The surface we want to cover is a continuous patch made of a loop, the helix that follows it, and a second stretch near the end of the chain. It belongs to a thermonuclease family protein from Roseobacteraceae, a relative of enzymes that cut nucleic acids. The binder is an antibody Fv, with a heavy chain (HC) and a light chain (LC). A model predicts the structures, and each effect comes from comparing how that model scores the interfaces, so nothing here is measured. Residues are numbered sequentially along each chain as shown.

The target: MVDGDTLWLGRIKVRLNGIDAPERGQPRFAAATRALRDVTRGQVVTRRLNGEKSYDRYIGSCFVGSVDVAAFVIASGNALDCARYSGGRYRSLETQEARRYITQAPYC

The starting binder, HC and LC: VH: QVQLQQSDAELVKPGASVKISCKASGYTFTKYFMHWAKQKPEQGLEWIGYINPGNGKTKYNEKFKGKATLTADKSSSTAYMQLNSLTSEDSAVYFCKRNGSDHWGQGTTLTVSS VL: DIQMTQSPASLSVSVGETVTITCRASENIGYDLAWYQQKQGKSPQLLVYAADSLLDGVPSRFSGSGSGTQYSLKINSLQSEDFGSYYCQHEYSYPLTFGGGTRLEIK

Predicted structure:
Amino acid sequence: MVDGDTLWLGRIKVRLNGIDAPERGQPRFAAATRALRDVTRGQVVTRRLNGEKSYDRYIGSCFVGSVDVAAFVIASGNALDCARYSGGRYRSLETQEARRYITQAPYC
Amino acid sequence: QVQLQQSDAELVKPGASVKISCKASGYTFTKYFMHWAKQKPEQGLEWIGYINPGNGKTKYNEKFKGKATLTADKSSSTAYMQLNSLTSEDSAVYFCKRNGSDHWGQGTTLTVSS
Amino acid sequence: DIQMTQSPASLSVSVGETVTITCRASENIGYDLAWYQQKQGKSPQLLVYAADSLLDGVPSRFSGSGSGTQYSLKINSLQSEDFGSYYCQHEYSYPLTFGGGTRLEIK
């Protein structure tokens, strides 16, 4: 695992589109990272890349069965919707705890 | 690649103000918070606060409200910390640190001497 | 505010020894703890994040452990370049706070 919105799938890194998880050095980073690990650990993870690449990362969505992994992390209280890139797709899944402790990244 | 270059050491008198700079390079300045920390000899580290350089919003440790003022200049990719009403208790090394990675400025030593 | 109590305050040890530094949080911070190394005259450098995750490039003789309120940094087979100061820091909520530090001196 890399953090709460980026994961290794085999030899590639995938940045989950439209989610804002805490970065290293911010409150709740460890919790967000563990939430992503827990939902994907021991599971078959399906990826849908959008064709974008940020230097060493592919951008897209990941699924465990029908579960959108980004939606799960947000709904568990461990990340925020990043409306600039999601169009608001995950906003209704945000929890009060996440809004209290997580400061949204400047690029969102 | 990422570098944070801080301004030179300062020797100042009590009651004065000082403005410490932190010039960023090697990344998009407005995409990451800039944090500031204070380190007194033998006393360890204290978190001062952060600034969002994209919109100027700040968050301070309550201990430093009224003492420190954080600003940022997008055009020069430089964050600033002003310290007011200096006393000998403000003598310390001050660091800037970028969010999201382990990049620190080299530190700026402030000596407040009567 | 969450208080971080770090011990010991200092140690004198020989190259090749195993060292353990501990940090206690005044309230449950889960896994939101980092360890930093600081050489004299230098800025802090991250060693361990998320309590037990080693930053890429940090030697494997370093390891972190713990959760809740109790945390440890372990250095196996100490090397001469490991002397300096070590700090824990919680990242559970603002304000971020640091432990008082541990000065590690080579005997």

On the target, the first loop runs from E23 to R28 and leads into a helix with F29, A30, A31 and R34. Beside them sit Y101 and the loop from T103 to Y107. So the patch mixes positive arginines, one acid at E23, two prolines at P27 and P106, and some aromatic rings. In the starting model, HC mostly covers the 103–107 loop and the E23 end, while LC covers P27, R28 and the helix. Each mutant is compared with the parent, meaning the best design so far.

We begin in CDR-L3 with LC L96G. This mutant ranks far worse, and the parent stays. In the parent, L96 rests against the target's P27. With glycine, the model no longer settles on a binding arrangement it trusts, so there are no new contacts to interpret. The likely reason is that glycine removes the whole greasy side chain that met the proline.

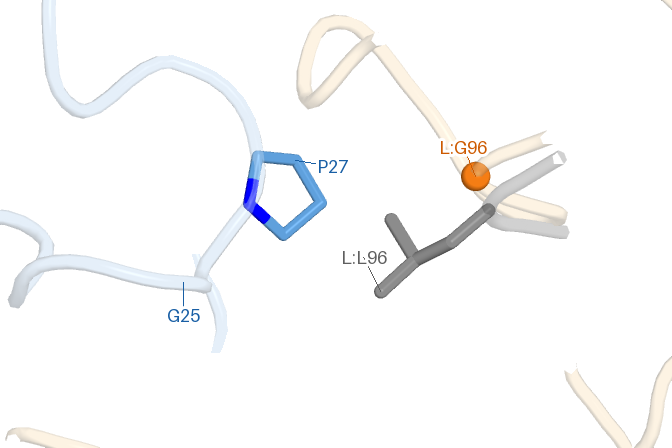
Close-up of LC L96G, with the old side chain in gray, the new one in orange, and target residues G25 and P27 in blue. Only one of the repeated predictions is pictured each time, with dashes for its possible hydrogen bonds; the text follows the consensus of the predictions, so the two can differ.

Next, in CDR-H1, comes HC F33Y. Predicted binding is improved, and the mutant becomes the parent. F33 already lies against the target's T103 and P106. Y33 keeps both contacts, and its side chain also hydrogen-bonds to the backbone of Q104. Tyrosine is essentially phenylalanine plus a hydroxyl, so the gain probably comes from adding a polar contact without giving up the ring.

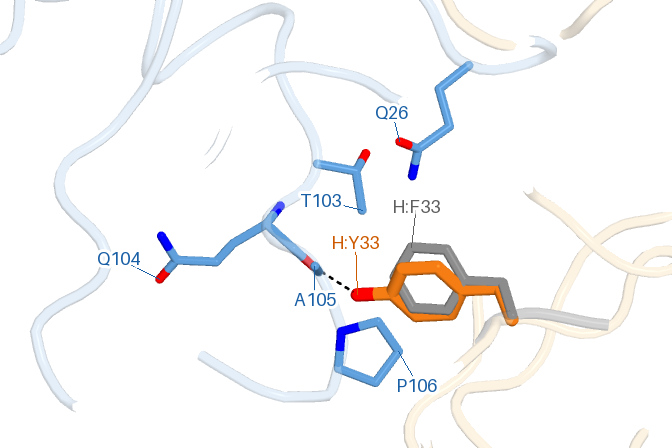
Close-up of HC F33Y, with target residues Q26, T103, Q104, A105 and P106.

Now to CDR-L1, and LC D32E. The mutant is predicted to bind more tightly than the parent and replaces it. D32 makes a side-chain hydrogen bond to the backbone of A30, on the target's helix. E32 bonds to the backbone of F29, A30 and A31, and also touches R28 and A30. The negative charge is unchanged and the side chain is one carbon longer, so extra reach is the plausible explanation.

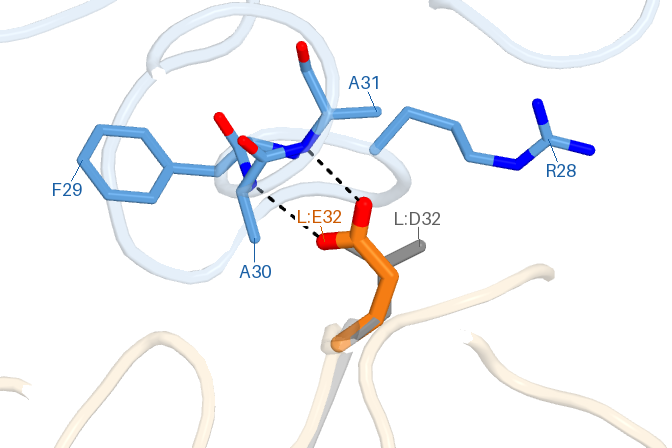
Close-up of LC D32E, with target residues R28, F29, A30 and A31.

In CDR-H3 we have HC N99T. This substitution ranks better too, and is carried forward. Here the contacts offer little help: N99 sits against the target's Q26, and T99 does the same. Threonine is small and still polar, but it swaps an amide for a hydroxyl and a methyl group. Perhaps that mix suits the spot better, though nothing in the listed contacts shows it.

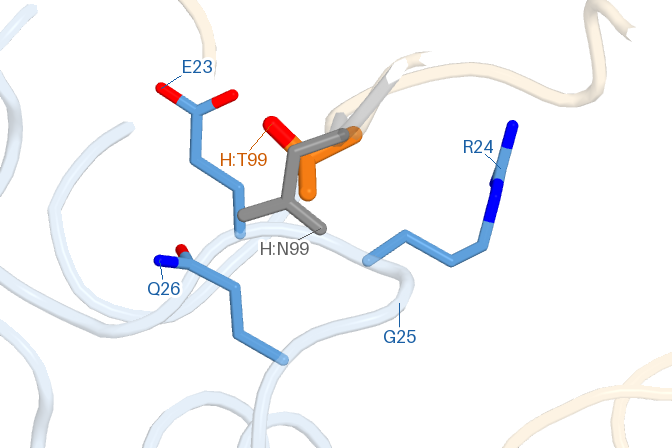
Close-up of HC N99T, with target residues E23, R24, G25 and Q26.

Back in CDR-L1, consider LC Y31D. Predicted binding is reduced, so the parent is kept. Y31 lies over the target's R34. D31 forms a salt bridge with that same arginine, and the backbone of the neighboring LC G30 gains a hydrogen bond to it. On paper that sounds attractive. The inference is that the new charge pairing doesn't repay the loss of a large aromatic surface. R34 also already has a salt-bridge partner in LC D52.

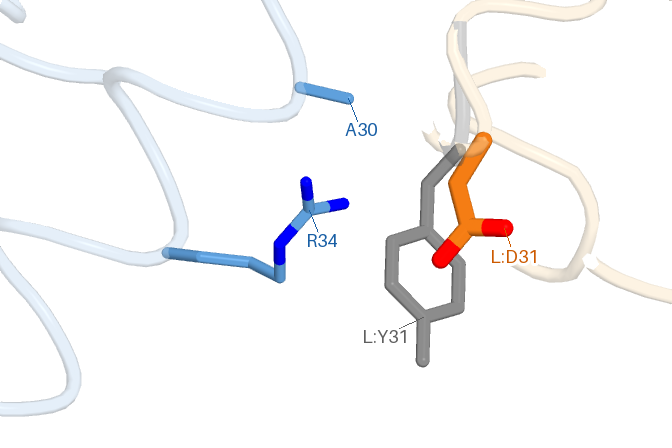
Close-up of LC Y31D, with target residues A30 and R34.

In CDR-L2, the substitution is LC A50G. Predicted binding is essentially unchanged, and the parent stays. A50 touches the target's A30, while G50 only grazes A30 and R34. One methyl group is a small thing to lose, which may be why the model hardly responds.

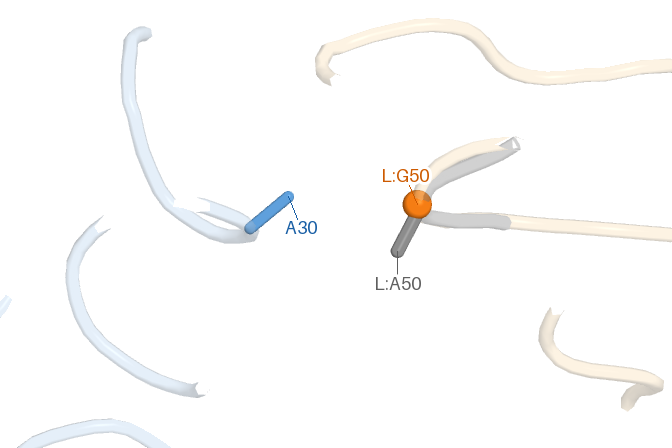
Close-up of LC A50G, with target residue A30.

HC T30V takes us to the edge of CDR-H1. It ranks level with the parent, which remains in place. T30 comes only marginally near the target's P106, and V30 does no more. The two side chains are similar in size, and exchanging a hydroxyl for a methyl likely matters little where there is hardly any contact.

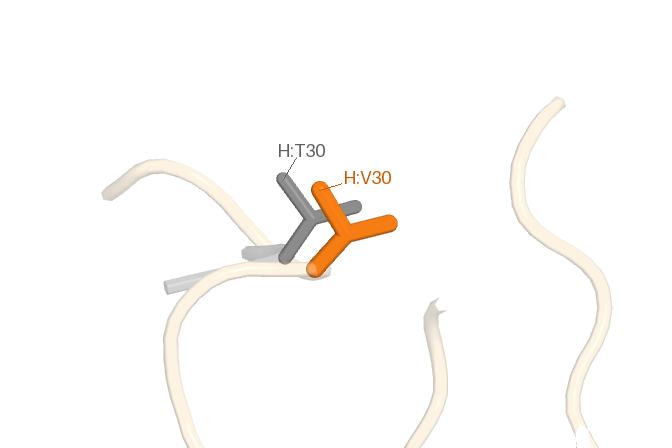
Close-up of HC T30V, where no target residue is close enough to be drawn.

The next mutant carries two substitutions, HC Y32L/LC Y94H, one in CDR-H1 and one in CDR-L3. Together they are predicted to bind more weakly, and neither is kept. Y32 rests on the target's E23; L32 leaves it and makes only slight contact with P106. Y94 sits on P27, and H94 still does, while LC L96 picks up contact with P27 as well. Losing the neighbor of E23 may be part of the cost, but this mutant can't divide the blame between the two changes.

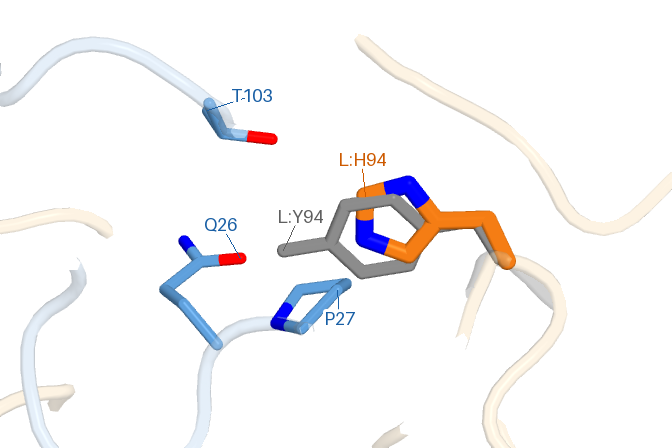
Close-up of LC Y94H, from the mutant HC Y32L/LC Y94H, with target residues Q26, P27 and T103.

The same LC position returns with Y94R on its own. This time predicted binding is reduced by a large margin, and the parent stands. R94 gives up the contact with P27 for a hydrogen bond to the target's T103, and LC Y92 loses its contact with Y101. Swapping a ring that lies against proline for a long, charged chain seems a poor trade here.

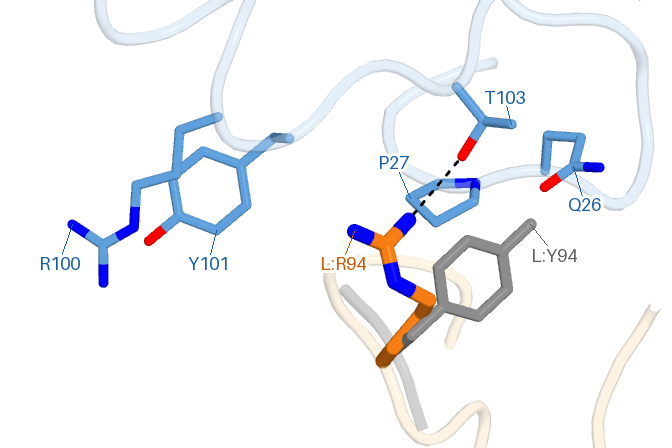
Close-up of LC Y94R, with target residues Q26, P27, R100, Y101 and T103.

Another pair follows: HC Y32H/LC E91F, in CDR-H1 and CDR-L3. The mutant ranks better, and both substitutions enter the parent. Y32 rests on the target's E23, whereas H32 hydrogen-bonds to it. F91 keeps what E91 had: contact with G25 and a backbone-to-backbone hydrogen bond with R28. Elsewhere, HC T99 now touches and hydrogen-bonds to E23, and LC L46 makes contact with R24. A neutral aromatic ring may suit the surface by G25 better than an acid does, but the pair alone doesn't tell us which change helps.

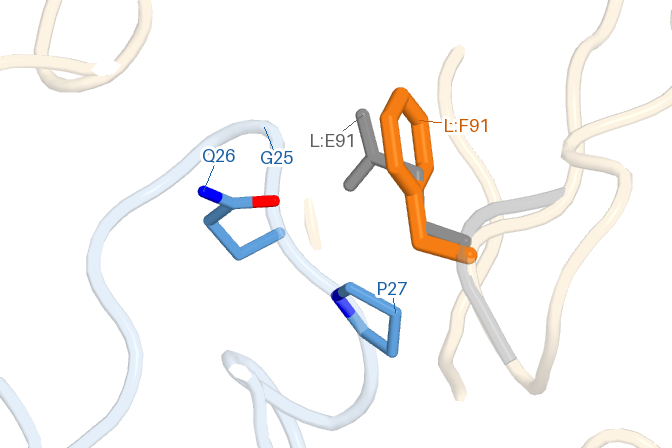
Close-up of LC E91F, from the mutant HC Y32H/LC E91F, with target residues G25, Q26 and P27.

With T99 now engaging E23, we test HC T99M. It is predicted to bind more weakly, and the parent is retained. T99 hydrogen-bonds to the target's E23 and touches E23, G25 and Q26; M99 touches only G25. Hydrogen bonds from HC H32 to E23 and from LC Y94 to Q26 disappear as well. Methionine is longer and has no hydroxyl, so it probably can't replace threonine's polar contact with the acid.

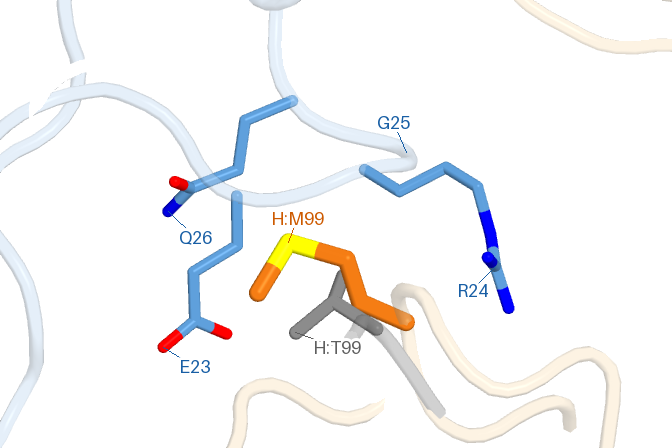
Close-up of HC T99M, with target residues E23, R24, G25 and Q26.

In CDR-H2, the substitution is HC N52G. The mutant ranks better than the parent and takes its place. N52 sits against the target's P106, and G52 has no lasting contact with the target at all. Instead, HC N55 moves onto P106. Removing a side chain may simply make room for its neighbor. Still, one asparagine contact replacing another doesn't fully explain the improvement.

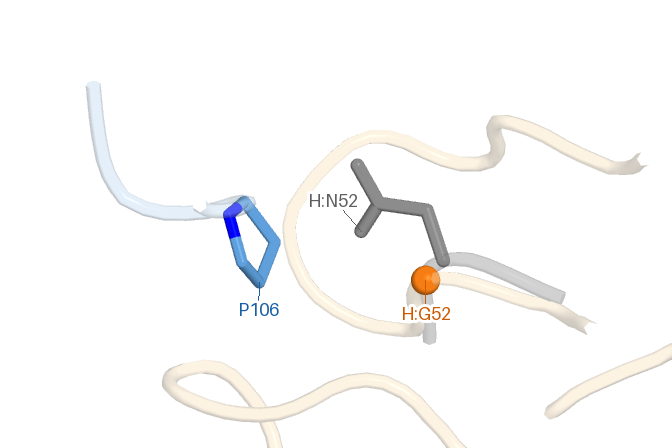
Close-up of HC N52G, with target residue P106.

Over to CDR-L2, where L55 comes only loosely near the target's R24. The substitution is LC L55F. Predicted binding is about the same, and the parent stays. F55 does settle against R24, but LC Y92 loses both its backbone and its side-chain hydrogen bonds to R28. A gain in one place and a loss in another may roughly cancel.

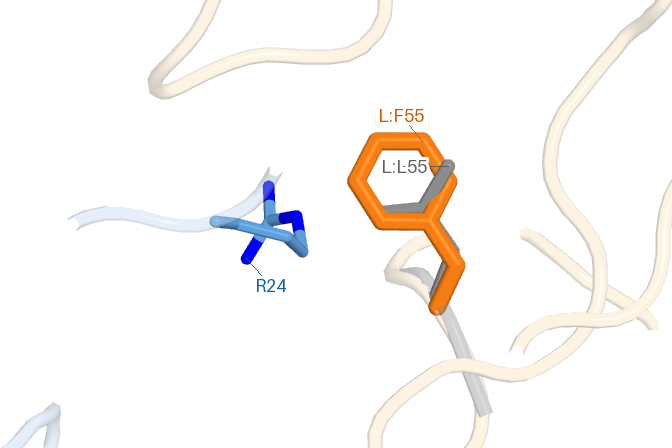
Close-up of LC L55F, with target residue R24.

We return to HC position 99 with T99R. Predicted binding is reduced, and threonine stays in the parent. R99 forms a salt bridge with the target's E23, a natural match of opposite charges. But T99's contacts with G25 and Q26 are gone, along with the hydrogen bond from HC H32 to E23 and the contact between HC Y33 and Q26. The inference is that one charge pair doesn't make up for a compact set of contacts.

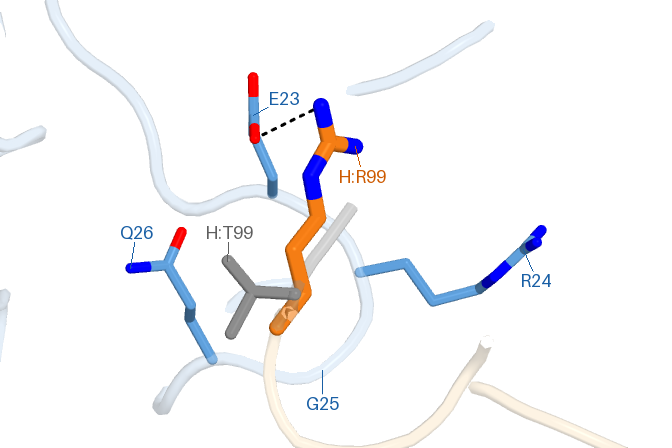
Close-up of HC T99R, with target residues E23, R24, G25 and Q26.

HC H32Y restores the starting residue in CDR-H1 while F91 stays in place. The mutant ranks about level with the parent, which is kept. H32 hydrogen-bonds to the target's E23, and Y32 lies against it instead. Both are polar aromatic residues, and either seems to serve. This also sheds light on the earlier pair: with tyrosine back and nothing lost, most of that improvement probably belongs to LC E91F.

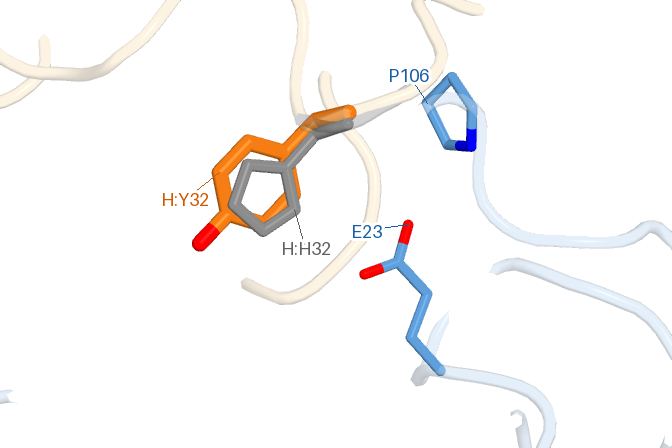
Close-up of HC H32Y, with target residues E23 and P106.

LC L55R puts a positive charge in CDR-L2. Predicted binding is unchanged, and the parent stays. L55 barely met the target's R24, and R55 finds no stable contact. Like charges repel, so arginine has little reason to settle beside R24, and there was little contact to lose.

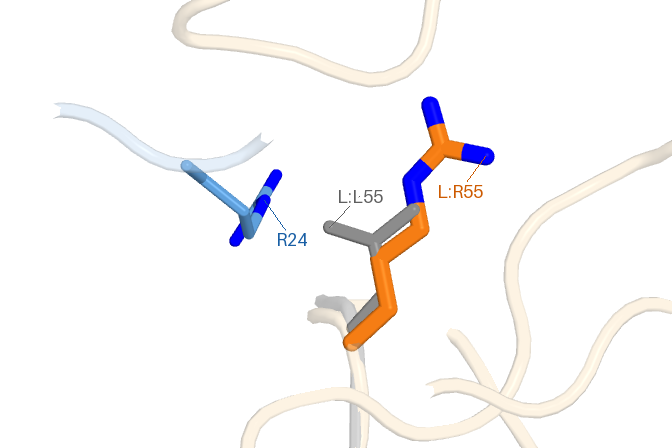
Close-up of LC L55R, with target residue R24.

That leaves the current parent as the overall best. It differs from the start by HC Y32H/F33Y/N52G/N99T and LC D32E/E91F, and it is predicted to bind far more tightly than the starting design.

The best design, HC and LC: VH: QVQLQQSDAELVKPGASVKISCKASGYTFTKHYMHWAKQKPEQGLEWIGYIGPGNGKTKYNEKFKGKATLTADKSSSTAYMQLNSLTSEDSAVYFCKRTGSDHWGQGTTLTVSS VL: DIQMTQSPASLSVSVGETVTITCRASENIGYELAWYQQKQGKSPQLLVYAADSLLDGVPSRFSGSGSGTQYSLKINSLQSEDFGSYYCQHFYSYPLTFGGGTRLEIK

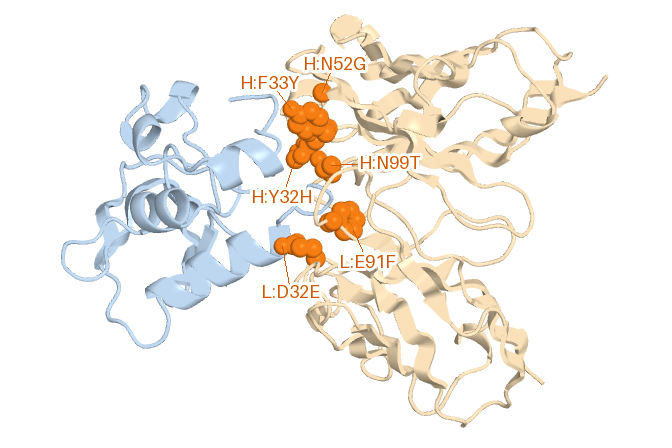
The whole final complex, with the target in pale blue, the binder in pale orange, and the side chains that differ from the start as orange spheres.

So what does this target want from a binder, as far as the predictions go? Around P27, they favor greasy or aromatic side chains from CDR-L3. LC L96 can't shrink to glycine, and LC Y94 shouldn't become arginine; histidine there remains unsettled, since it was tried only alongside another change. Next door, LC F91 is favored over glutamate facing G25.

At the start of the target's helix, the predictions favor an acid long enough to reach several backbone positions, as LC E32 does. For R34, they favor keeping the ring of LC Y31 beside the salt bridge from LC D52, rather than adding a second acid.

On the other side, HC position 33 wants an aromatic ring with a hydroxyl, to cover T103 and P106 and reach the backbone of Q104. HC position 99, near E23 and Q26, wants something small and polar: threonine ranks above asparagine, methionine and arginine. At HC position 32, histidine and tyrosine do equally well beside E23, while leucine is doubtful, having been tried only in a pair. Near P106, glycine at HC position 52 is favored, with N55 making the contact.

LC positions 50 and 55 and HC position 30 tolerate the changes tried, so they offer little leverage. The trap to avoid is chasing a new charge pair or hydrogen bond at the expense of a side chain that already fits. LC Y31D, LC Y94R and HC T99R each gain such a contact, and each is predicted to bind more weakly.